# Tuning a nanobody against ribosomal protein bS6

The target was small ribosomal subunit protein bS6 from Anaerolineae.

Target sequence: MRTYELTFIVATDVNEEELNGVVSQVQGWVEESSGKVVKTDHWGRRRLAYSIAEFNEGHYVSLDCELEQKALPELERNLKLAAHMLRYLLIRVGE

Starting nanobody (numbered sequentially): QVQLVESGGGLVQPGRSLRLSCAASGYTFIAYYDAWYRQAPGKQRELVASIDSDGSTEYADSVKGRFTISRDNGKNTVYLQMNSLKPEDTAVYYCNVGLGLYWGQGTQVTVSS

This is the structural model for those sequences.
């Protein structure tokens, strides 16, 4: 188990219920990999550094997670295929 | 606590080359999307090149065939190789990592006779 910070950007063409669904789906992928979501932070709607798929803003969400290193490839595969996901960043913390 | 150190800028003649570096410390990036931007005086900041953790790259039309973005994961460093430099490439170049959350301070590139 190591500590990770997963930040992701959700498209702004979703409503609040759809946004919460994406967040829950990501949390579920962490937990399905025998990981633990320690904290979820909604940073809100923020301007993107550049347009992604014609979006100029995105919903930023950050998870503090505990994960096994072997779980990361599956997690990233799921993130790449996720609906409404514009981008994600995965950082190993504590080193 | 992410720290970004950009280097490699300077004054060069047209047709010459420069290599920009952006070294990140404080975290280990596992999955990322890194980019170089530039901003000329009086202009908006524009995307120059981007690279994701799979190695997929995108380039602005104005730099295709001349600029190459690359990454050394062992050094946690992103590079921008700039060949055949033109006066219109003059700008402050910024590296951006962490989905717009972490920006370098910028390095000046000036292409002039």
């Amino acid at each position: 188990m190591r500590t990770y910070e997963l930040t992701f950007i959700v498209a702004t063409d979703v409503n609040e219920e759809e946004l919460n669904g994406v967040v829950s789906q990501v949390q579920g992928w962490v937990e399905e990999s025998s990981g633990k979501v320690v904290k979820t932070d909604h940073w809100g709607r923020r301007r993107l550094a550049y347009s992604i798929a014609e979006f100029n803003e995105g919903h930023y969400v950050s998870l503090d997670c505990e994960l096994e290193q072997k779980a990361l490839p599956e997690l990233e595969r799921n993130l790449k295929l996720a609906a409404h996901m514009l981008r994600y960043l995965l950082i190993r913390v504590g080193e | 606590q992410v720290q970004l150190v950009e280097s490699g800028g300077g004054l060069v003649q047209p047709g010459r080359s420069l290599r920009l570096s952006c070294a990140a410390s404080g975290y280990t990036f596992i999955a990322y999307y890194d980019a170089w931007y530039r901003q000329a005086p009086g202009k908006q900041r524009e995307l120059v090149a981007s690279i994701d953790s799979d190695g997929s790259t995108e380039y602005a039309d104005s730099v295709k065939g001349r600029f190459t973005i690359s990454r050394d994961n062992g050094k946690n460093t992103v590079y921008l190789q700039m060949n055949s430099l033109k006066p219109e490439d003059t700008a402050v170049y910024y590296c951006n990592v962490g989905l717009g959350l972490y920006w370098g301070q910028g390095t000046q590139v000036t292409v002039s006779s």

All structures and binding effects here were computed rather than measured, and they may be mistaken.

## 1. Y to H at position 33

The binder's Y33, in CDR1, lay against target Y50 and R87 and hydrogen-bonded to both. Changing it to H made no real difference in the prediction, so the starting design stayed.

H33 still touched both residues but hydrogen-bonded only to Y50. A smaller polar ring could apparently do much the same job in this setting.

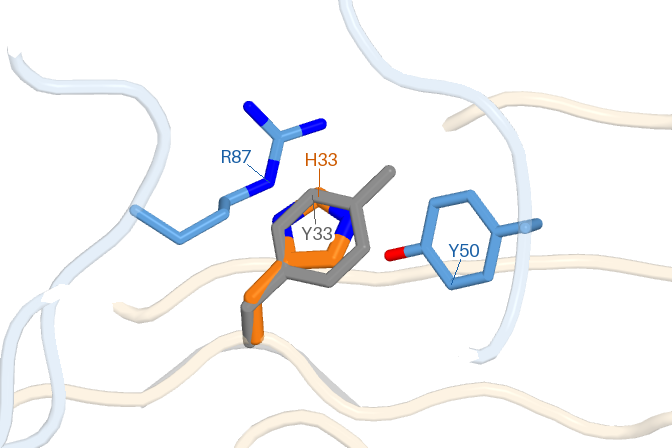
Y to H at position 33 beside target Y50 and R87, with the old side chain gray, the new one orange and the target's residues blue. Only one of the repeated predictions is pictured each time, with dashes for its possible hydrogen bonds; some don't hold up in repeat predictions, and the text doesn't count them.

## 2. A to W at position 31

A31, also in CDR1, touched target E76 and Y88, and its backbone hydrogen-bonded to that of target L90. The W mutant came out ahead in the prediction and became the best design so far.

W31 kept the backbone bond, hydrogen-bonded to E76 and reached target L6, L72, L75, L79, L89 and L90. The large ring probably helped by covering hydrophobic surface that alanine could not reach, even though binder S53 lost its own bond to E76.

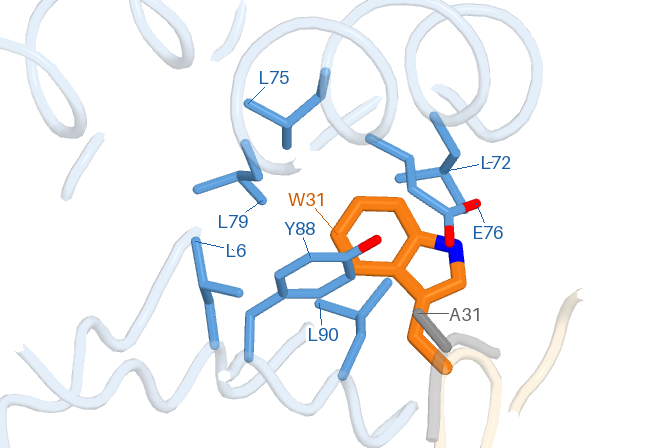
A to W at position 31, with target L6, L72, L75, E76, L79, Y88 and L90.

## 3. W to N at position 31 and L to M at position 99

Binder W31 sat among those target leucines. L99, in CDR3, touched target I9, Y50 and R87, with a backbone hydrogen bond to Y60. Replacing them with N and M, respectively, was computed to be favorable, and both substitutions were carried forward.

N31 gave up the leucine cluster and hydrogen-bonded to the backbone of target Y88 and L90. The neighboring binder I30 gained contact with target Y4 and L72, while M99 lay against target T7, I9, R87, Y88 and L89. A small amide may suit the exposed edge of this strand while leaving room for I30, but this mutant alone could not separate the two substitutions.

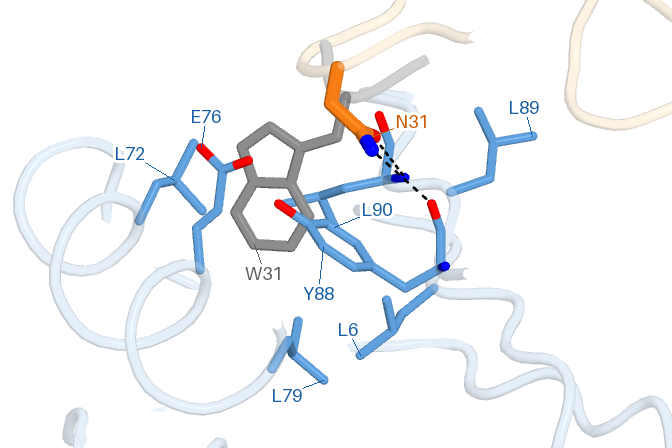
W to N at position 31, with target L6, L72, E76, L79, Y88, L89 and L90.

## 4. Y to E at position 27

The binder's Y27, in CDR1, hydrogen-bonded to target E5 and rested on E5, I91 and V93. With E in its place, the design performed about equally in silico, and Y27 was retained.

E27 kept only the I91 contact, while binder I30 picked up target R92. The tyrosine's other interactions seemed to contribute little, or were offset by that gain.

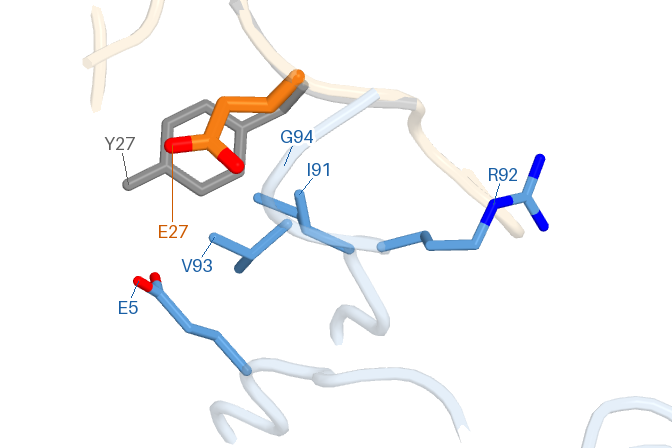
Y to E at position 27, with target E5, I91, R92, V93 and G94.

## 5. F to A at position 29

F29, in the binder's CDR1, leaned on target L89 and I91. The alanine mutant outperformed the best design so far in silico and replaced it.

A29 only grazed target L90 and I91. However, binder N31 gained a backbone-to-backbone bond with target L90, binder Y102 bonded to target E5, and M99 shifted away from target R87, Y88 and L89 toward Y50. Removing the ring may have let CDR1 settle better along the target strand.

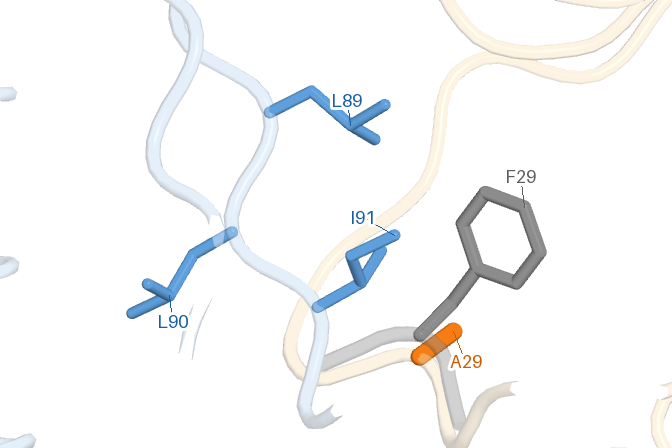
F to A at position 29, with target L89, L90 and I91.

## 6. N to W at position 31 and Y to D at position 33

Binder N31 was bonded to the backbone of target Y88 and L90, and Y33 rested against target R87. Substituting W and D, respectively, came out behind in the prediction, and neither was kept.

D33 formed a salt bridge with R87 and a hydrogen bond to target Y50. W31 returned to the leucine cluster, but the asparagine's side-chain bonds disappeared and binder I30 lost target Y4 and L72. Those losses may have outweighed the new charge pair, although the effect of D33 alone remained unknown.

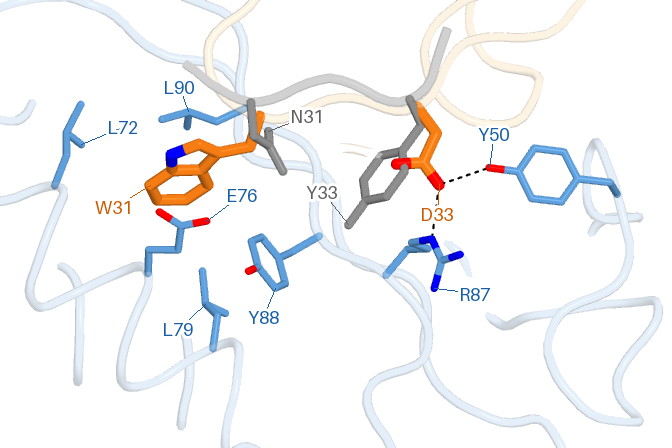
N to W at position 31 and Y to D at position 33, with target Y50, L72, E76, L79, R87, Y88 and L90.

## 7. N to W at position 31 and S to N at position 56

This mutant paired W in place of the strand-bonded N31 with N in place of S56, a CDR2 residue that had no persistent target contact. The combination was computed to be unfavorable and was dropped.

N56 made no lasting contact either. Binder D54 gained a salt bridge with target K80 but also approached the like-charged E76, and I30 again lost target Y4 and L72. Position 31 was the likelier cause, since only it directly engaged the target.

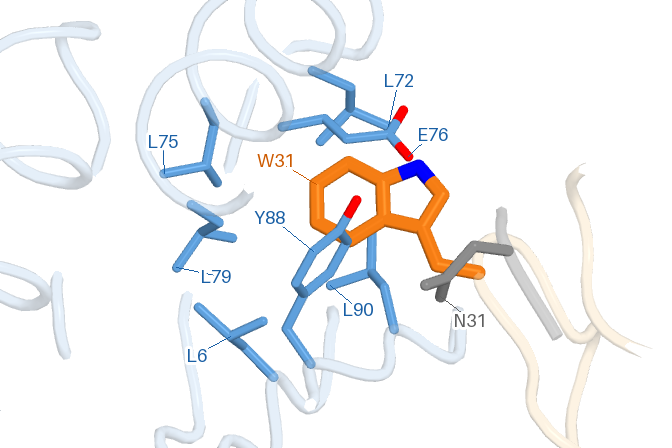
N to W at position 31, with target L6, L72, L75, E76, L79, Y88 and L90.

## 8. N to W at position 31

Here the only substitution was W for binder N31, which had touched target Y88 and bonded to the backbone of Y88 and L90. The mutant underperformed in silico, so N31 stayed.

W31 made its usual leucine contacts and E76 hydrogen bond, and binder I30 once more lost target Y4 and L72. With the substitution isolated, the likely explanation was a trade. Tryptophan offered more than alanine had, but less than asparagine's bonds to the strand combined with a well-seated I30.

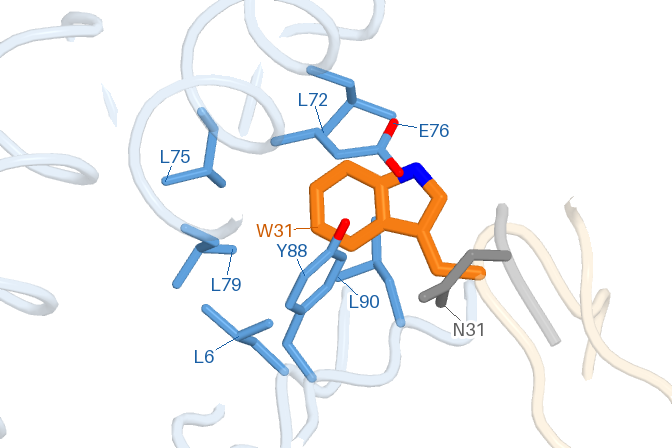
N to W at position 31, with target L6, L72, L75, E76, L79, Y88 and L90.

## 9. Y to R at position 32

The binder's Y32, in CDR1, only brushed target L89. Replacing it with R put the design far behind in the prediction, and the substitution was discarded.

R32 made the same marginal contact, and binder N31 lost its backbone-to-backbone bond with target L90. The contacts hardly explained so large an effect. The tyrosine may have supported the loop's shape, or a positive charge may have been unwelcome near target R87.

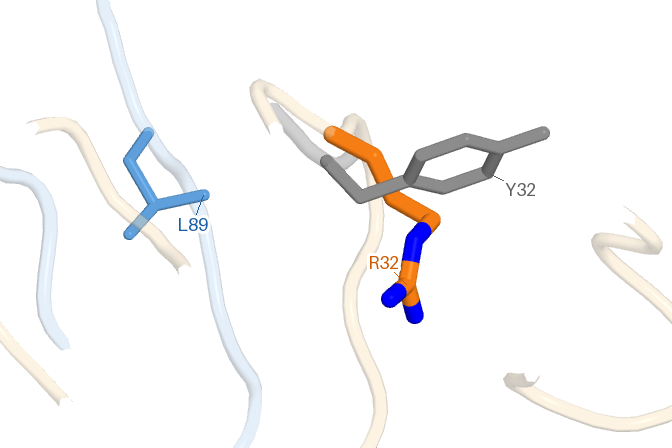
Y to R at position 32, with target L89.

## 10. I to S at position 30

Binder I30 nestled against target Y4, L72, L90 and I91, and its backbone bonded to that of L90. Serine here was computed to be strongly unfavorable, and I30 was kept.

The mutant could not be placed reliably on the target, so its contacts were unknown. A small polar side chain presumably could not replace isoleucine on this hydrophobic patch, which suggested that I30 anchored the loop.

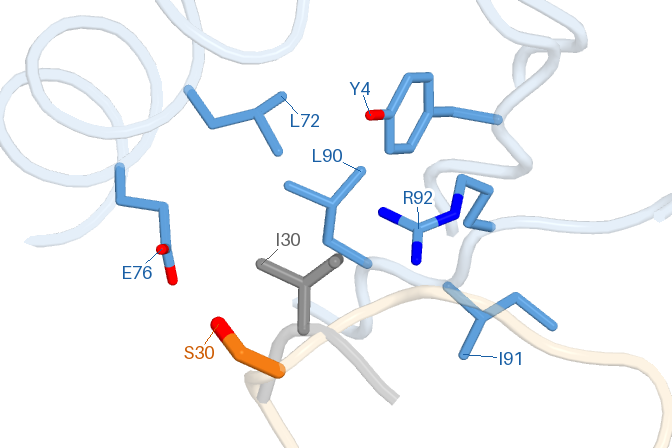
I to S at position 30, with the mutant overlaid on the earlier design's pose beside target Y4, L72, E76, L90, I91 and R92.

## 11. Y to A at position 33

The binder's Y33, which lay against target R87, was shortened to alanine. In silico, this mutant underperformed by a wide margin and was set aside.

A33 only skimmed target Y50, R87 and L89. Binder D52 and the backbone of Y32 engaged R87 instead, but N31 lost its side-chain bonds to the target strand and I30 lost target L72. A ring at position 33, whether tyrosine or histidine, probably helped hold these neighbors in place.

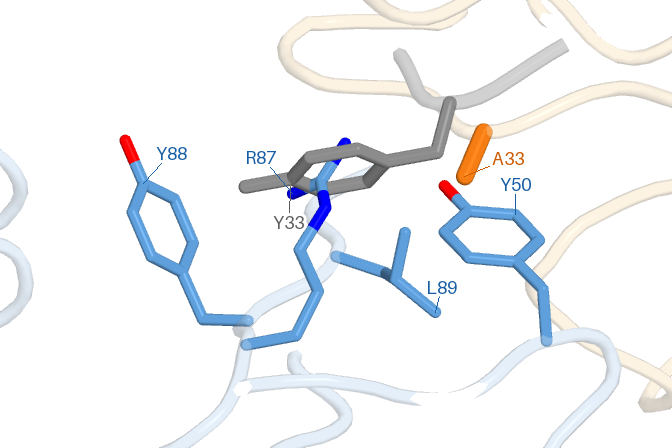
Y to A at position 33, with target Y50, R87, Y88 and L89.

## 12. N to W at position 31 and L to A at position 101

W replaced binder N31 at the target strand, and A replaced L101, a CDR3 residue touching target T7. The pair came out behind in the prediction, leaving the best design so far unchanged.

A101 touched target W43 instead, while W31 again came with the loss of I30's contacts to target Y4 and L72. Because W31 alone had also been unfavorable, this mutant said little about position 101.

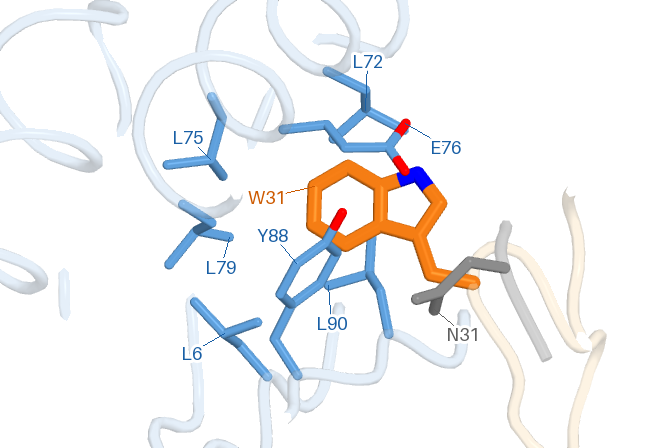
N to W at position 31, with target L6, L72, L75, E76, L79, Y88 and L90.

## 13. M to L at position 99

Binder M99 touched target I9, Y50 and I52, and its backbone bonded to target Y60. Restoring leucine was computed to be roughly neutral, so M99 remained.

L99 preserved the I9, Y50 and Y60 interactions and exchanged I52 for target A49 and R87. Either hydrophobic side chain appeared adequate. Together with mutant 8, this pointed to N31 as the main source of the gain in mutant 3.

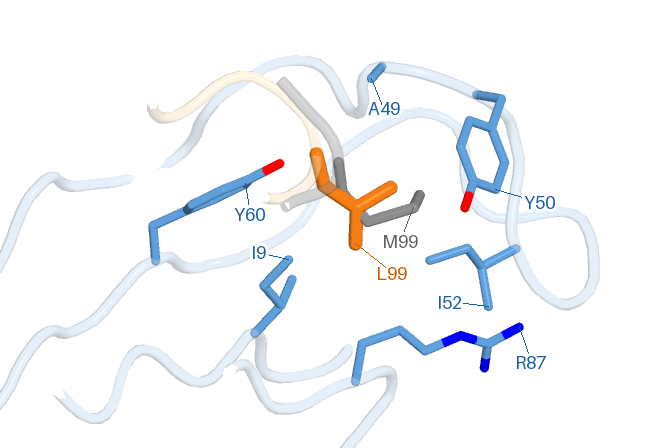
M to L at position 99, with target I9, A49, Y50, I52, Y60 and R87.

## 14. Y to W at position 27 and G to F at position 100

Binder Y27 rested on target I91, and G100, in CDR3, made only glancing contact with target A49. With W and F in their respective places, the design underperformed in silico, and both substitutions were dropped.

W27 still touched just I91, while F100 spread over target L48, A49 and Y50. The added contacts did not explain the decline. CDR3 may have needed glycine's flexibility, but either substitution could have been responsible.

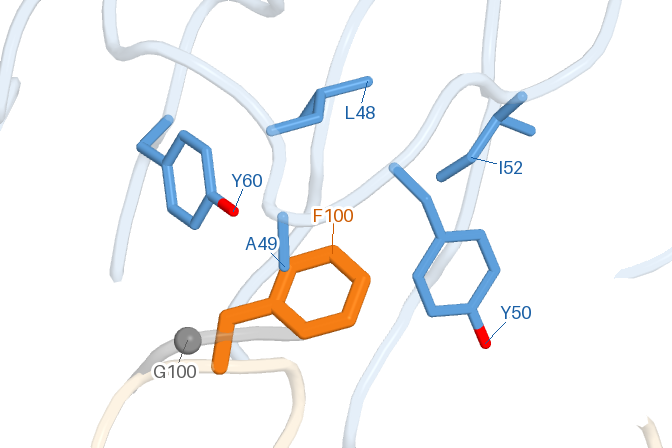
G to F at position 100, with target L48, A49, Y50, I52 and Y60.

## 15. Y to H at position 33

Binder Y33, resting on target R87, was changed to H in a design that now carried A29, N31 and M99. The mutant came out ahead in the prediction and became the best design so far.

H33 stayed against R87 and added a hydrogen bond to the backbone of target Y88, while binder D52 bonded to target Y50. The same substitution had been neutral in mutant 1, where the Y88 bond did not form. The intervening changes had probably positioned the histidine to reach the strand.

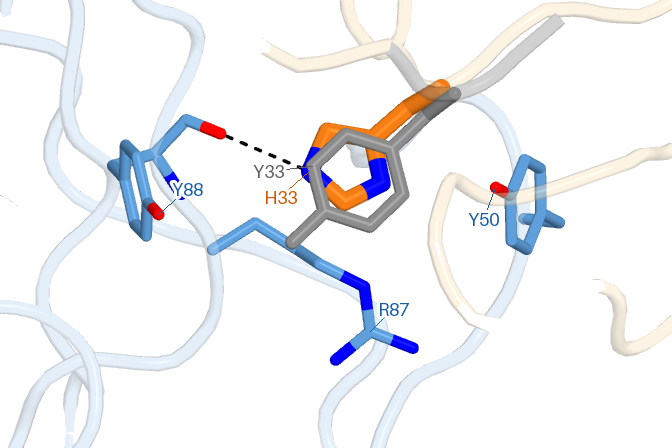
Y to H at position 33, with target Y50, R87 and Y88.

## 16. H to K at position 33 and S to T at position 50

Binder H33 touched target R87 and bonded to the backbone of Y88, while the binder's S50, in CDR2, touched the target's Y50. Changing them to K and T, respectively, was computed to be highly unfavorable, and neither was adopted.

Binder T50 kept the serine's contact, but K33 left R87 and Y88 for target Y50. Binder N31 rearranged its hydrogen bonds, and I30 lost target Y4 and L72. Losing the ring and placing a positive charge near R87 was a plausible cause, though a role for T50 could not be excluded.

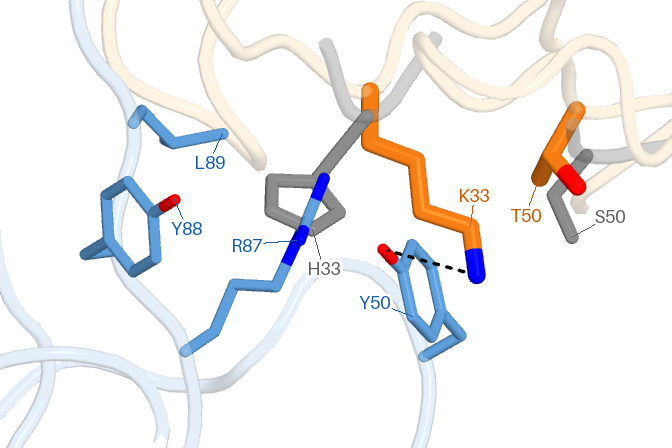
H to K at position 33 and S to T at position 50, with target Y50, R87, Y88 and L89.

## What the predictions favored

The best design overall was mutant 15, which carried A29, N31, H33 and M99. It came out far ahead of the start in the prediction, with a confidently modelled interface.

Final sequence: QVQLVESGGGLVQPGRSLRLSCAASGYTAINYHDAWYRQAPGKQRELVASIDSDGSTEYADSVKGRFTISRDNGKNTVYLQMNSLKPEDTAVYYCNVGMGLYWGQGTQVTVSS

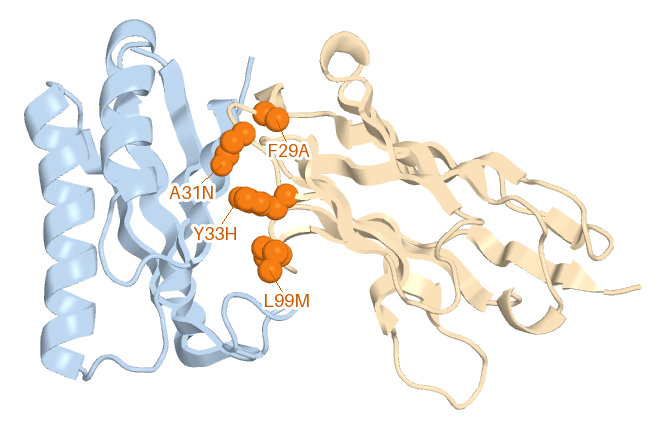
The whole final complex, with the target pale blue, the binder pale orange and the side chains that differ from the start as orange spheres.

The predictions favored a CDR1 that ran along the target strand from R87 to V93, with backbone bonds from binder T28 to target R92 and from binder I30 and N31 to target L90. Position 30 needed a hydrophobic side chain against target Y4, L72, L90 and I91. Position 31 did best with a small amide that bonded to the strand's backbone, and position 33 with a ring beside target R87, preferably histidine in the final setting. Alanine beat phenylalanine at position 29. In CDR3, either M or L at position 99 suited the surface around target I9 and Y50, and position 27 tolerated E as well as Y.

The predictions argued against serine at 30, arginine at 32, alanine at 33, and tryptophan at 31 in place of asparagine. The K33/T50 and W27/F100 pairs were also disfavored, though only tested as pairs. Overall, a well-seated CDR1 appeared to matter more than the extra contacts of larger side chains.